# Learning a binding site on PhnH, one mutant at a time

The target is alpha-D-ribose 1-methylphosphonate 5-triphosphate synthase subunit PhnH from Maritalea, possibly shown as a single domain. The binder is an antibody Fv, made of a VH and a VL chain.

Target sequence: MAAPQRNHEEAFANAAFDAMLSATARPGQIETLPDSDFGPVVAALIDRECTFFASDEVLIQQLSETGARFTSIGEADFVFCRASELSALLPKVKIGSDLYPDDGATLIVSARLAKGDKLRLSGPGIKRHKDVAIAGIERAVWDHRARQIRYPTGFDMLIVDGAQLMALPRSTKVEVL

Starting binder, VH and VL: VH: EVQLVESGGGLVKPGGSLKLSCTASGFTFKKHNMSWVRQTPEKRLEWVAFINYNGFIRYYPDTVKGRFTISRDNAENTLYLQMSSLKSEDTAIYYCAREEDLGFEYWGLGTTLTVSS VL: DIQMTQSPSSLSASLGGRVTITCKASQDVGILVAWYQHKPGKGPRLLIHYNKRLAPGIPSRFSGSGSGRDYSFSISNLEPEDVATYYCLQDFSHTSFGAGTKLELK

The predicted pose of the binder on its target:
């Protein structure tokens, strides 16, 4: 029946979108996606009007099935990558301009949450500061992120670890402890 | 039309210093990331330095980290590589290369550094 | 660091023939692989990027294939101007090159 399947797909996408909204509103807070890995993010954010970059050919095929267009790193609205790729990709993603700062990319990064390097977060949505841990991202990446973002220009990050999600919007200051 | 012209190579003793320059034309230099890549006498290609478009992000391999410094002057369309504590294994042809999203499409003709006693 | 193990180190082939060069990455580098041609006295020339995509102006007798850690580059219908050294490159983490393959005509 079309109605039951449509309601299930709609509920799945809505749950994923709600988790991403909550994570963005409260940077550093770990939210739960309705399923593991990039699927919920794709369901909530990616459609035929989007451009994307990914380094994995299977993921490129999956993203292309949404109708979204594969592009170069510097032109992509959405960049999907593993944590180990960030050193190479970060300097190449688009950051918007003074006139169009929201043209900056959104990076969807697979990494491990609640483990690894200790980070202190501050900025909108955080009372004073919040300490978190992320494994798999080279420590230098955080310094380079800070140097590359010139608020309101820059890029946003969504960190995915299984069904766990954390957002680091461009407005969030990240200090390596 | 894209041109990259390296200069400043020469003969240097071990432990010495030298600064390479690369003048860019035919594109908007300040919008592009840049790298230095070297070719050893054994014909191996080795990336040695990266700098992003505004100069705030720089990367180096462990073999040169602490000894080489990449920099740029966007007003003069010029890329630099300051090299110090030079070793014989630094002997190479040094190329200025424009970063693309993947790899390098535009390279200069290179400038030769020889490190020998 | 990611190592790109390129083989063979040299090749000899006939005009009109076909050659294949391989690179094995020390870890999965996805599509972040490029192939270069280098002739003495010139800067390297990009042939293939994103593993399988021809750079602008490069004829289709050049091709790339592979995935994960195992990548191949082929030239068909060899011409005299194909005499050169060929390199693979990965740009997944920090850029590194294969050791090169010198191609000569018989």
């Amino acid at each position: 029946m079309a109605a039951p399947q449509r309601n299930h797909e709609e509920a799945f996408a809505n749950a994923a979108f709600d988790a991403m909204l909550s994570a963005t509103a409260r940077p550093g807070q770990i939210e739960t996606l309705p399923d593991s890995d990039f699927g919920p993010v794709v369901a909530a954010l990616i459609d035929r009007e989007c451009t994307f970059f990914a380094s994995d050919e299977v993921l490129i095929q999956q993203l292309s099935e949404t109708g979204a267009r594969f592009t170069s790193i510097g032109e992509a609205d959405f960049v999907f990558c593993r944590a180990s790729e960030l050193s190479a990709l970060l300097p190449k993603v688009k950051i918007g301009s003074d006139l169009y700062p929201d043209d900056g990319a959104t990076l969807i990064v697979s990494a491990r949450l609640a483990k690894g390097d200790k980070l202190r977060l501050s900025g909108p949505g955080i009372k004073r500061h919040k300490d978190v841990a992320i494994a798999g991202i080279e420590r230098a990446v955080w310094d380079h992120r800070a140097r590359q973002i010139r608020y309101p220009t820059g890029f946003d990050m969504l960190i995915v670890d299984g069904a766990q999600l954390m957002a680091l919007p461009r407005s969030t200051k990240v200090e390596v402890l | 039309e894209v041109q990259l012209v390296e200069s400043g190579g020469g003969l240097v003793k071990p432990g010495g210093s030298l600064k390479l320059s690369c003048t860019a034309s035919g594109f908007t230099f300040k919008k592009h990331n840049m790298s230095w890549v070297r070719q050893t006498p054994e014909k191996r290609l080795e990336w040695v330095a990266f700098i992003n478009y505004n100069g705030f992000i720089r990367y180096y391999p462990d073999t040169v980290k602490g000894r080489f410094t990449i920099s740029r002057d966007n007003a003069e369309n010029t890329l630099y590589l300051q090299m110090s504590s030079l070793k014989s294994e630094d002997t190479a042809i040094y190329y200025c290369a424009r970063e693309e999203d993947l790899g390098f499409e535009y390279w200069g003709l290179g400038t030769t550094l020889t490190v020998s006693s | 660091d990611i190592q790109m193990t390129q083989s063979p180190s040299s090749l000899s082939a006939s005009l009109g023939g076909r050659v294949t060069i391989t690179c094995k990455a020390s870890q999965d580098v996805g599509i972040l692989v490029a192939w270069y041609q280098h002739k003495p006295g010139k800067g390297p020339r990009l042939l293939i990027h994103y593993n399988k995509r021809l750079a602008p102006g490069i004829p289709s007798r050049f091709s790339g294939s592979g995935s994960g850690r195992d990548y191949s580059f082929s030239i068909s219908n060899l011409e005299p101007e194909d005499v050169a050294t060929y390199y693979c490159l990965q740009d997944f983490s920090h850029t590194s090159f294969g050791a090169g393959t010198k191609l000569e005509l018989k």

Residues are numbered sequentially along each chain shown, not by an antibody scheme. All structures here are modelled, and every change in binding is a prediction, not a measurement.

## The site

The target's surface mixes helices, strands and loops. Pro91 and Lys92 lie on a helix, with His144, Arg147 and Gln148 on helical surface too. Phe53 and Arg82 are on strands, and Ser55, Phe70 and Ser72 are in loops.

In the starting model, VH Phe50 and Ile57 rest on target Pro91, while VH Tyr59 contacts Ser87 and His144. VH Glu99 and VL Asp91 pair with the positive charge of Lys92. VL Ile31, Leu32 and Tyr50 cover the region around Phe53 and Ser55, and VL Phe92 lies against Arg82, Ser84 and Glu85.

Each mutant below is compared with the baseline, the best design so far.

## VL Leu32 to Phe

Is changing VL Leu32 to Phe, in CDR-L1, likely to make the binder stickier toward the target?

Result: No, likely less sticky. The baseline stays.

Leu32 nestles against target Ser55. The model can't place Phe32 with confidence, so there is no new contact to read. Perhaps the larger ring is too bulky for this spot.

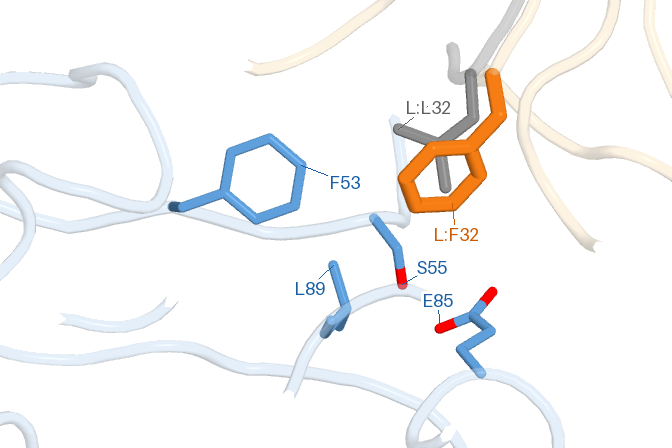
VL Leu32 to Phe near target Phe53, Ser55, Glu85 and Leu89, with the old side chain gray, the new one orange and the target's residues blue. Throughout, dashed lines are the polar contacts of just the one model drawn; a bond that most other predictions lack is treated as absent in the text.

## VH Ile57 to His

How's binding affected by changing VH Ile57 to His, in CDR-H2?

Result: Negatively, by prediction. The baseline stays.

Ile57 is a greasy side chain touching target Pro91, His144 and Gln148. The position of His57 is uncertain in the model. A likely reason for the drop is that His is more polar and gives up some of Ile's hydrophobic character.

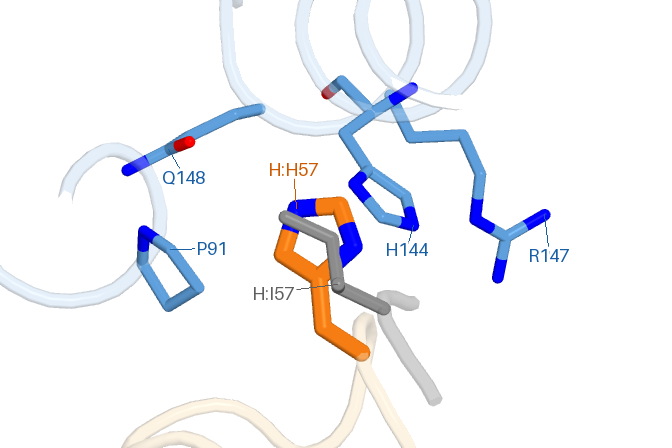
VH Ile57 to His near target Pro91, His144, Arg147 and Gln148.

## VH Leu102 to Met

Would ordering VH Leu102 to Met, in CDR-H3, give me a better binder than I have now?

Result: Yes, a better binder, and by a large predicted margin. Met102 joins the baseline.

The contacts don't explain this. Leu102 only grazes target Lys92, and Met102 makes no lasting contact at all. Elsewhere, VL Asp28 now sits close to target Asp56, a pairing of like charges that should hurt if anything.

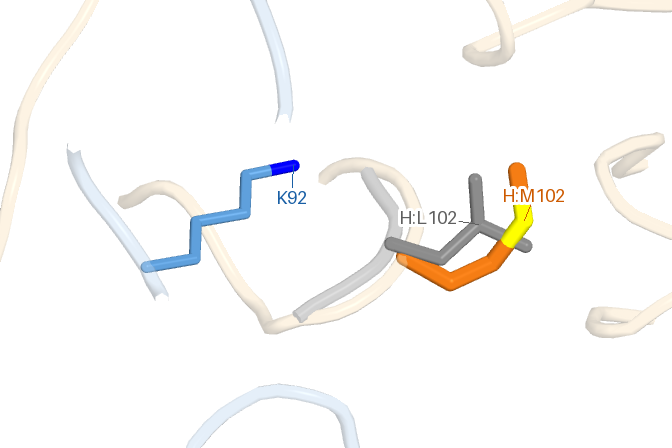
VH Leu102 to Met near target Lys92.

## VL Gly30 to Glu

Does changing VL Gly30 to Glu, in CDR-L1, favour binding or disfavour it?

Result: It disfavours it, strongly, in the prediction. The baseline stays.

Gly30 has no side chain and just brushes target Ser55 and Arg82. Glu could in principle pair with Arg82, but the model offers no reliable placement for it. The added bulk may simply not fit where Gly did.

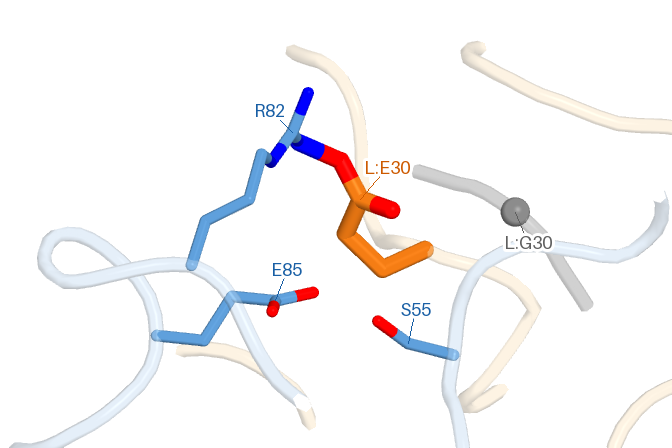
VL Gly30 to Glu near target Ser55, Arg82 and Glu85.

## VH Phe50 to Trp

Would changing VH Phe50 to Trp, in CDR-H2, disrupt binding to the target?

Result: Yes, binding is predicted to be badly disrupted. The baseline stays.

Trp50 still lies against target Pro91, as Phe50 does, and VH Tyr59 now reaches Pro91 too. But VH Asp101 loses its backbone hydrogen bond to Lys92, and VL Leu32 loses Ser55. The like-charge approach of VL Asp28 to Asp56 also goes, which should help. Trp's extra size may be what unsettles the neighbours.

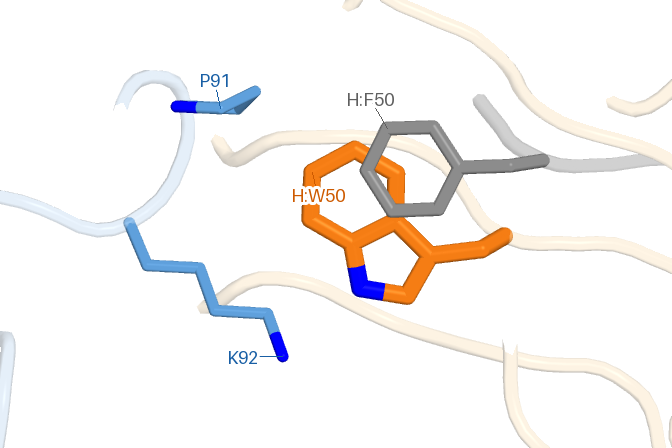
VH Phe50 to Trp near target Pro91 and Lys92.

## VL Leu32 to Asp

Is changing VL Leu32 to Asp likely to make the binder stickier toward the target?

Result: No, likely far less sticky. The baseline stays.

This is the CDR-L1 position where Phe also does worse. Leu32 packs against target Ser55, and Asp32 has no dependable pose. Swapping a hydrophobic side chain for a charged one probably costs the contact.

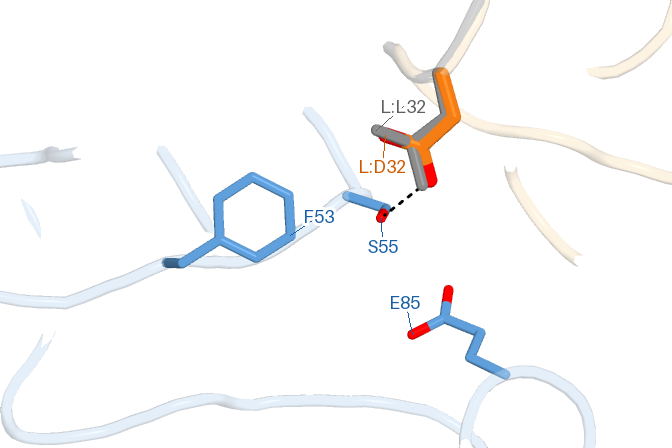
VL Leu32 to Asp near target Phe53, Ser55 and Glu85.

## VH Asn52 to Asp, VH Tyr59 to Arg, VH Glu99 to Asp, VL Ser93 to Gly

How's binding affected by these four changes together, in CDR-H2, CDR-H2, CDR-H3 and CDR-L3?

Result: Negatively, and heavily, by prediction. The baseline stays.

Tyr59 has the most to lose: it hydrogen-bonds to the backbone of target Ser87 and to His144, and packs on both. In the baseline, Asn52 skims Pro91, Glu99 skims Lys92, and Ser93 skims Ser84 and Ala88. None of the four replacements is confidently placed. Losing Tyr59's aromatic ring may matter most, but the mutant can't separate the changes.

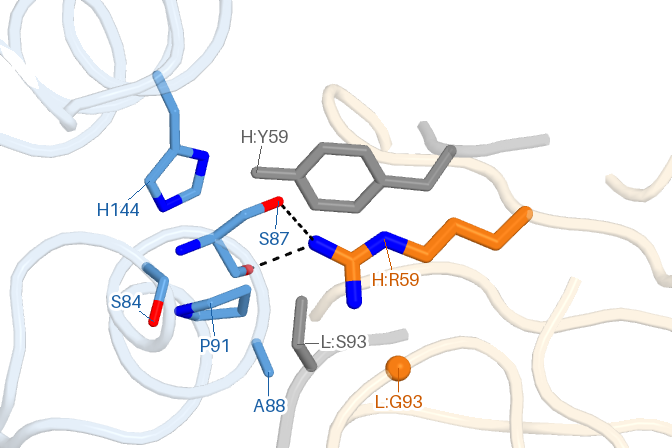
VH Tyr59 to Arg and VL Ser93 to Gly near target Ser84, Ser87, Ala88, Pro91 and His144.

## VH Phe50 to Leu, VL Val29 to Asp, VL Arg53 to Gln, VL Ser93 to Pro

Would ordering these four changes, in CDR-H2, CDR-L1, CDR-L2 and CDR-L3, give me a better binder than I have now?

Result: No, a worse binder, by a wide predicted margin. The baseline stays.

Phe50 packs on target Pro91. The others touch only lightly: Val29 at Arg82, Arg53 at Phe70, and Ser93 at Ser84 and Ala88. The model is unsure of all four new side chains, so the blame stays shared.

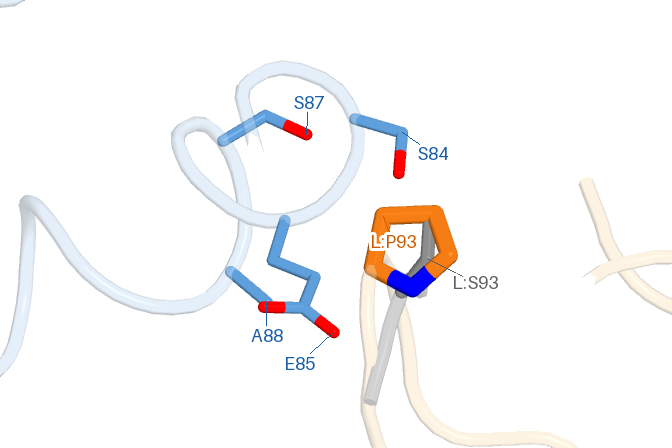
VL Ser93 to Pro near target Ser84, Glu85, Ser87 and Ala88.

## VH Phe50 to Ile

Does changing VH Phe50 to Ile favour binding or disfavour it?

Result: It disfavours it, strongly, in the prediction. The baseline stays.

Here the CDR-H2 position is tested alone. Ile is hydrophobic like Phe, yet it gets no trustworthy pose against target Pro91. Greasiness alone seems not to be enough; the flat aromatic ring probably matters as well.

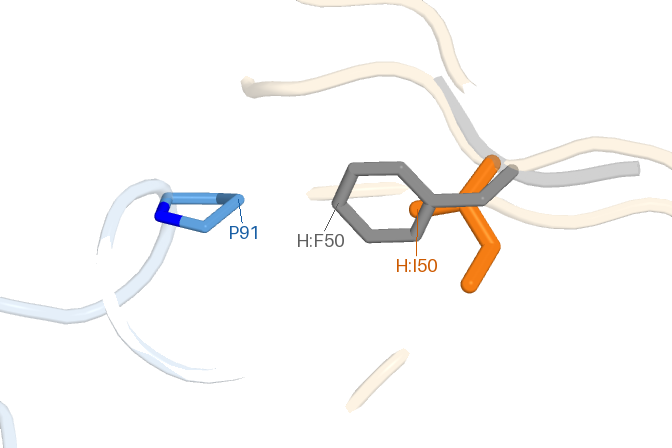
VH Phe50 to Ile near target Pro91.

## VH Phe56 to Asn, VL His94 to Leu

Would changing VH Phe56 to Asn, in CDR-H2, and VL His94 to Leu, in CDR-L3, disrupt binding to the target?

Result: Yes, binding is predicted to be badly disrupted. The baseline stays.

Phe56 lies on target Arg147 and His94 on Ser87. Neither replacement settles into a clear position. Since both changes arrive together, either could be the culprit.

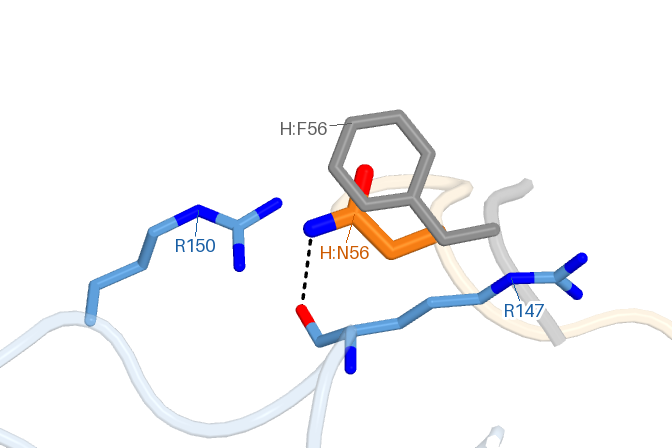
VH Phe56 to Asn near target Arg147 and Arg150.

## VH Phe56 to Asp, VH Arg58 to Leu, VH Tyr59 to Phe, VL Tyr50 to Phe

Are these four changes, three in CDR-H2 and one in CDR-L2, likely to make the binder stickier toward the target?

Result: No, likely far less sticky. The baseline stays.

Phe56 packs on target Arg147, Arg58 skims His144, and VL Tyr50 packs on Phe53. VH Tyr59 holds Ser87 and His144 through hydrogen bonds and packing. No new side chain is placed with confidence. Phe59 keeps the ring but lacks the hydroxyl, a plausible cost, though the mutant doesn't isolate it.

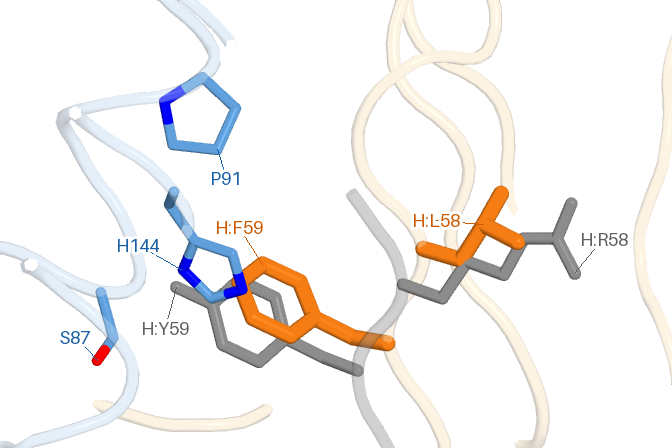
VH Tyr59 to Phe and VH Arg58 to Leu near target Ser87, Pro91 and His144.

## VL Phe92 to Tyr

How's binding affected by changing VL Phe92 to Tyr, in CDR-L3?

Result: Positively, by prediction. Tyr92 joins the baseline.

Phe92 packs on target Arg82 and Glu85. Tyr92 still packs on Glu85 and now hydrogen-bonds to Arg82 and Ser84. The likely reason is the added hydroxyl, which gives an aromatic side chain something to offer polar neighbours. VH Asp101 also gains a hydrogen bond to the backbone of Gly74.

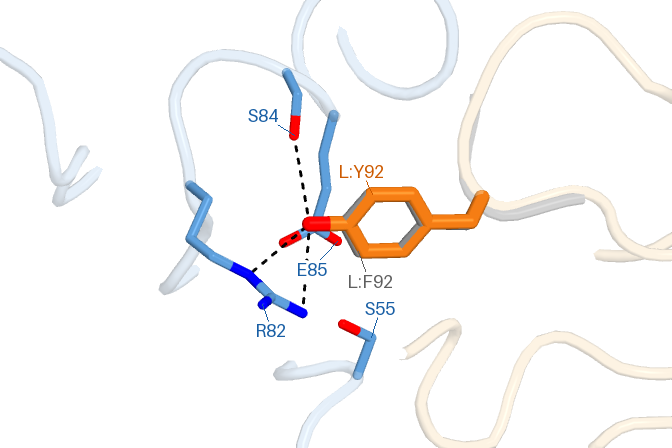
VL Phe92 to Tyr near target Ser55, Arg82, Ser84 and Glu85.

## VH Asn33 to His, VH Phe56 to Asn, VH Arg58 to Lys, VL Thr95 to Asp

Would ordering these four changes, in CDR-H1, CDR-H2, CDR-H2 and CDR-L3, give me a better binder than I have now?

Result: Yes, a better binder, by prediction. All four join the baseline.

Asn33 gives up its hydrogen bond to the backbone of target Pro91, while His33 packs on Lys92. Asn56 replaces Phe56's packing on Arg147 with a hydrogen bond to that residue's backbone. Lys58 skims His144 as Arg58 does, and position 95 touches nothing either way. Nearby, VH Ile57 gains Arg147, and VH Glu99 and Glu100 gain contacts with Lys92, but VL Tyr50 loses Phe53. The credit belongs to the group.

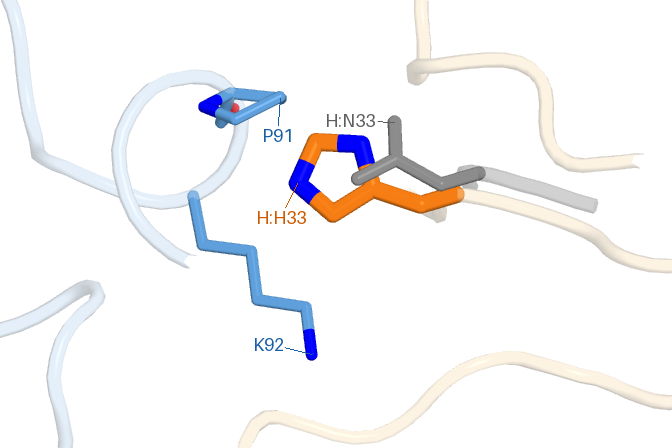
VH Asn33 to His near target Pro91 and Lys92.

## VH Tyr53 to Lys, VH Gly103 to Ser

Do VH Tyr53 to Lys, in CDR-H2, and VH Gly103 to Ser, in CDR-H3, favour binding or disfavour it?

Result: They favour it, in the prediction. Both join the baseline.

Their own contacts don't say why: Tyr53 only skims target Ile95, and neither Lys53 nor Ser103 holds on to the target. Around them, VH Phe50 gains Lys92, and VH Met102 gains Phe53 and Ile73. Against that, VH Glu100 and VL Asp91 lose their links to Lys92, and VH Asp101 loses its hydrogen bond to Ser72.

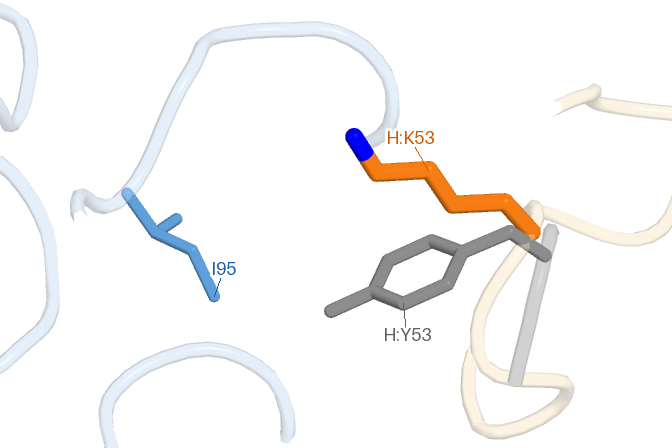
VH Tyr53 to Lys near target Ile95.

## VL Gly30 to Val, VL Tyr50 to Ile

Would changing VL Gly30 to Val, in CDR-L1, and VL Tyr50 to Ile, in CDR-L2, disrupt binding to the target?

Result: Yes, binding is predicted to be badly disrupted. The baseline stays.

Gly30 skims target Ser55, and Tyr50 packs on Phe53 and Phe70. Both new side chains are left without a clear pose. Ile50 can't offer an aromatic ring to those two Phe residues, which may contribute, but Val30 could be equally at fault.

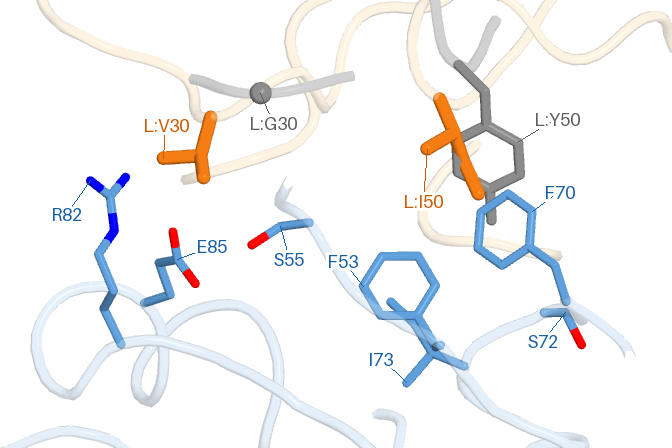
VL Tyr50 to Ile and VL Gly30 to Val near target Phe53, Ser55, Phe70, Ser72, Ile73, Arg82 and Glu85.

## VH Phe50 to Tyr, VL Tyr50 to Phe, VL Tyr92 to Phe, VL Ser93 to Pro

Are these four changes, in CDR-H2, CDR-L2, CDR-L3 and CDR-L3, likely to make the binder stickier toward the target?

Result: No, likely far less sticky. The baseline stays.

VH Tyr50 keeps target Lys92 but loses Pro91. VL Phe92 gives up the hydrogen bonds to Arg82 and Ser84, as expected without a hydroxyl. VL Phe50 still packs on Phe53 and Phe70, and Pro93 gains Ser87. VL Asp28 even gains a salt bridge with Arg82, so not everything worsens, and the mutant can't rank the causes.

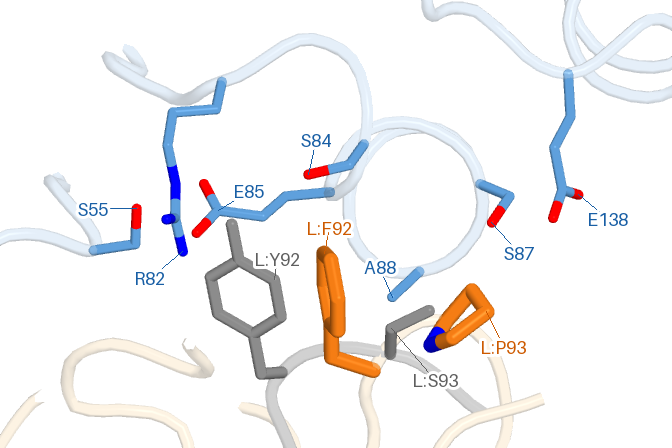
VL Tyr92 to Phe and VL Ser93 to Pro near target Ser55, Arg82, Ser84, Glu85, Ser87, Ala88 and Glu138.

## The best design

The baseline after the last mutant is the best overall, predicted to be far better than the start. It carries VH Asn33 to His, Tyr53 to Lys, Phe56 to Asn, Arg58 to Lys, Leu102 to Met and Gly103 to Ser, plus VL Phe92 to Tyr and Thr95 to Asp.

Final binder, VH and VL: VH: EVQLVESGGGLVKPGGSLKLSCTASGFTFKKHHMSWVRQTPEKRLEWVAFINKNGNIKYYPDTVKGRFTISRDNAENTLYLQMSSLKSEDTAIYYCAREEDMSFEYWGLGTTLTVSS VL: DIQMTQSPSSLSASLGGRVTITCKASQDVGILVAWYQHKPGKGPRLLIHYNKRLAPGIPSRFSGSGSGRDYSFSISNLEPEDVATYYCLQDYSHDSFGAGTKLELK

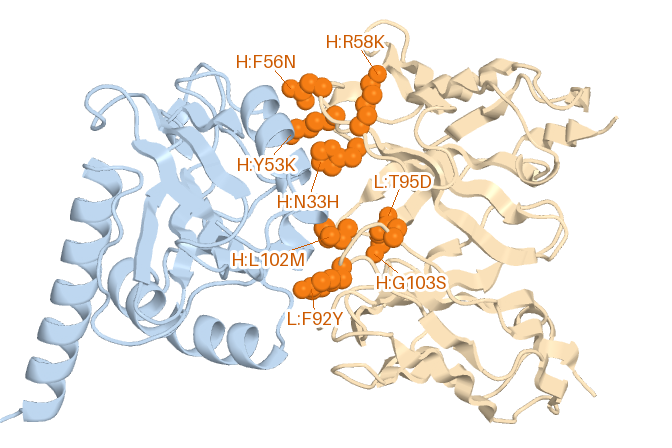
The whole final complex, with the target pale blue, the binder pale orange and the side chains that differ from the start shown as orange spheres.

## What this target wants from a binder

Around target Pro91 and Lys92, the predictions favour Phe at VH position 50. Trp and Ile each fail there alone, and Leu and Tyr fail in groups. Beside it, VH Ile57 is better left hydrophobic, since His does worse.

VH Tyr59 pairs a ring with hydrogen bonds at Ser87 and His144. Mutants that replace it do far worse, though always alongside other changes.

On the VL side, the predictions favour Leu at position 32, beside Ser55; both a bigger ring and a negative charge do worse. Position 30 favours Gly: Glu fails alone, and Val fails in company. Tyr at position 50 suits Phe53 and Phe70, but its replacements are never tested alone.

Near Arg82 and Ser84, Tyr at VL position 92 is favoured over Phe, because it can pack and hydrogen-bond at once. Met at VH position 102 is strongly favoured, for reasons the contacts leave open. His33 and Asn56 in VH look compatible with the site, but their separate worth is unknown; Asn56 also appears in a failed pair.

What to avoid, by these predictions, is bulk at VL position 30, charge at VL position 32, and any swap of VH Phe50.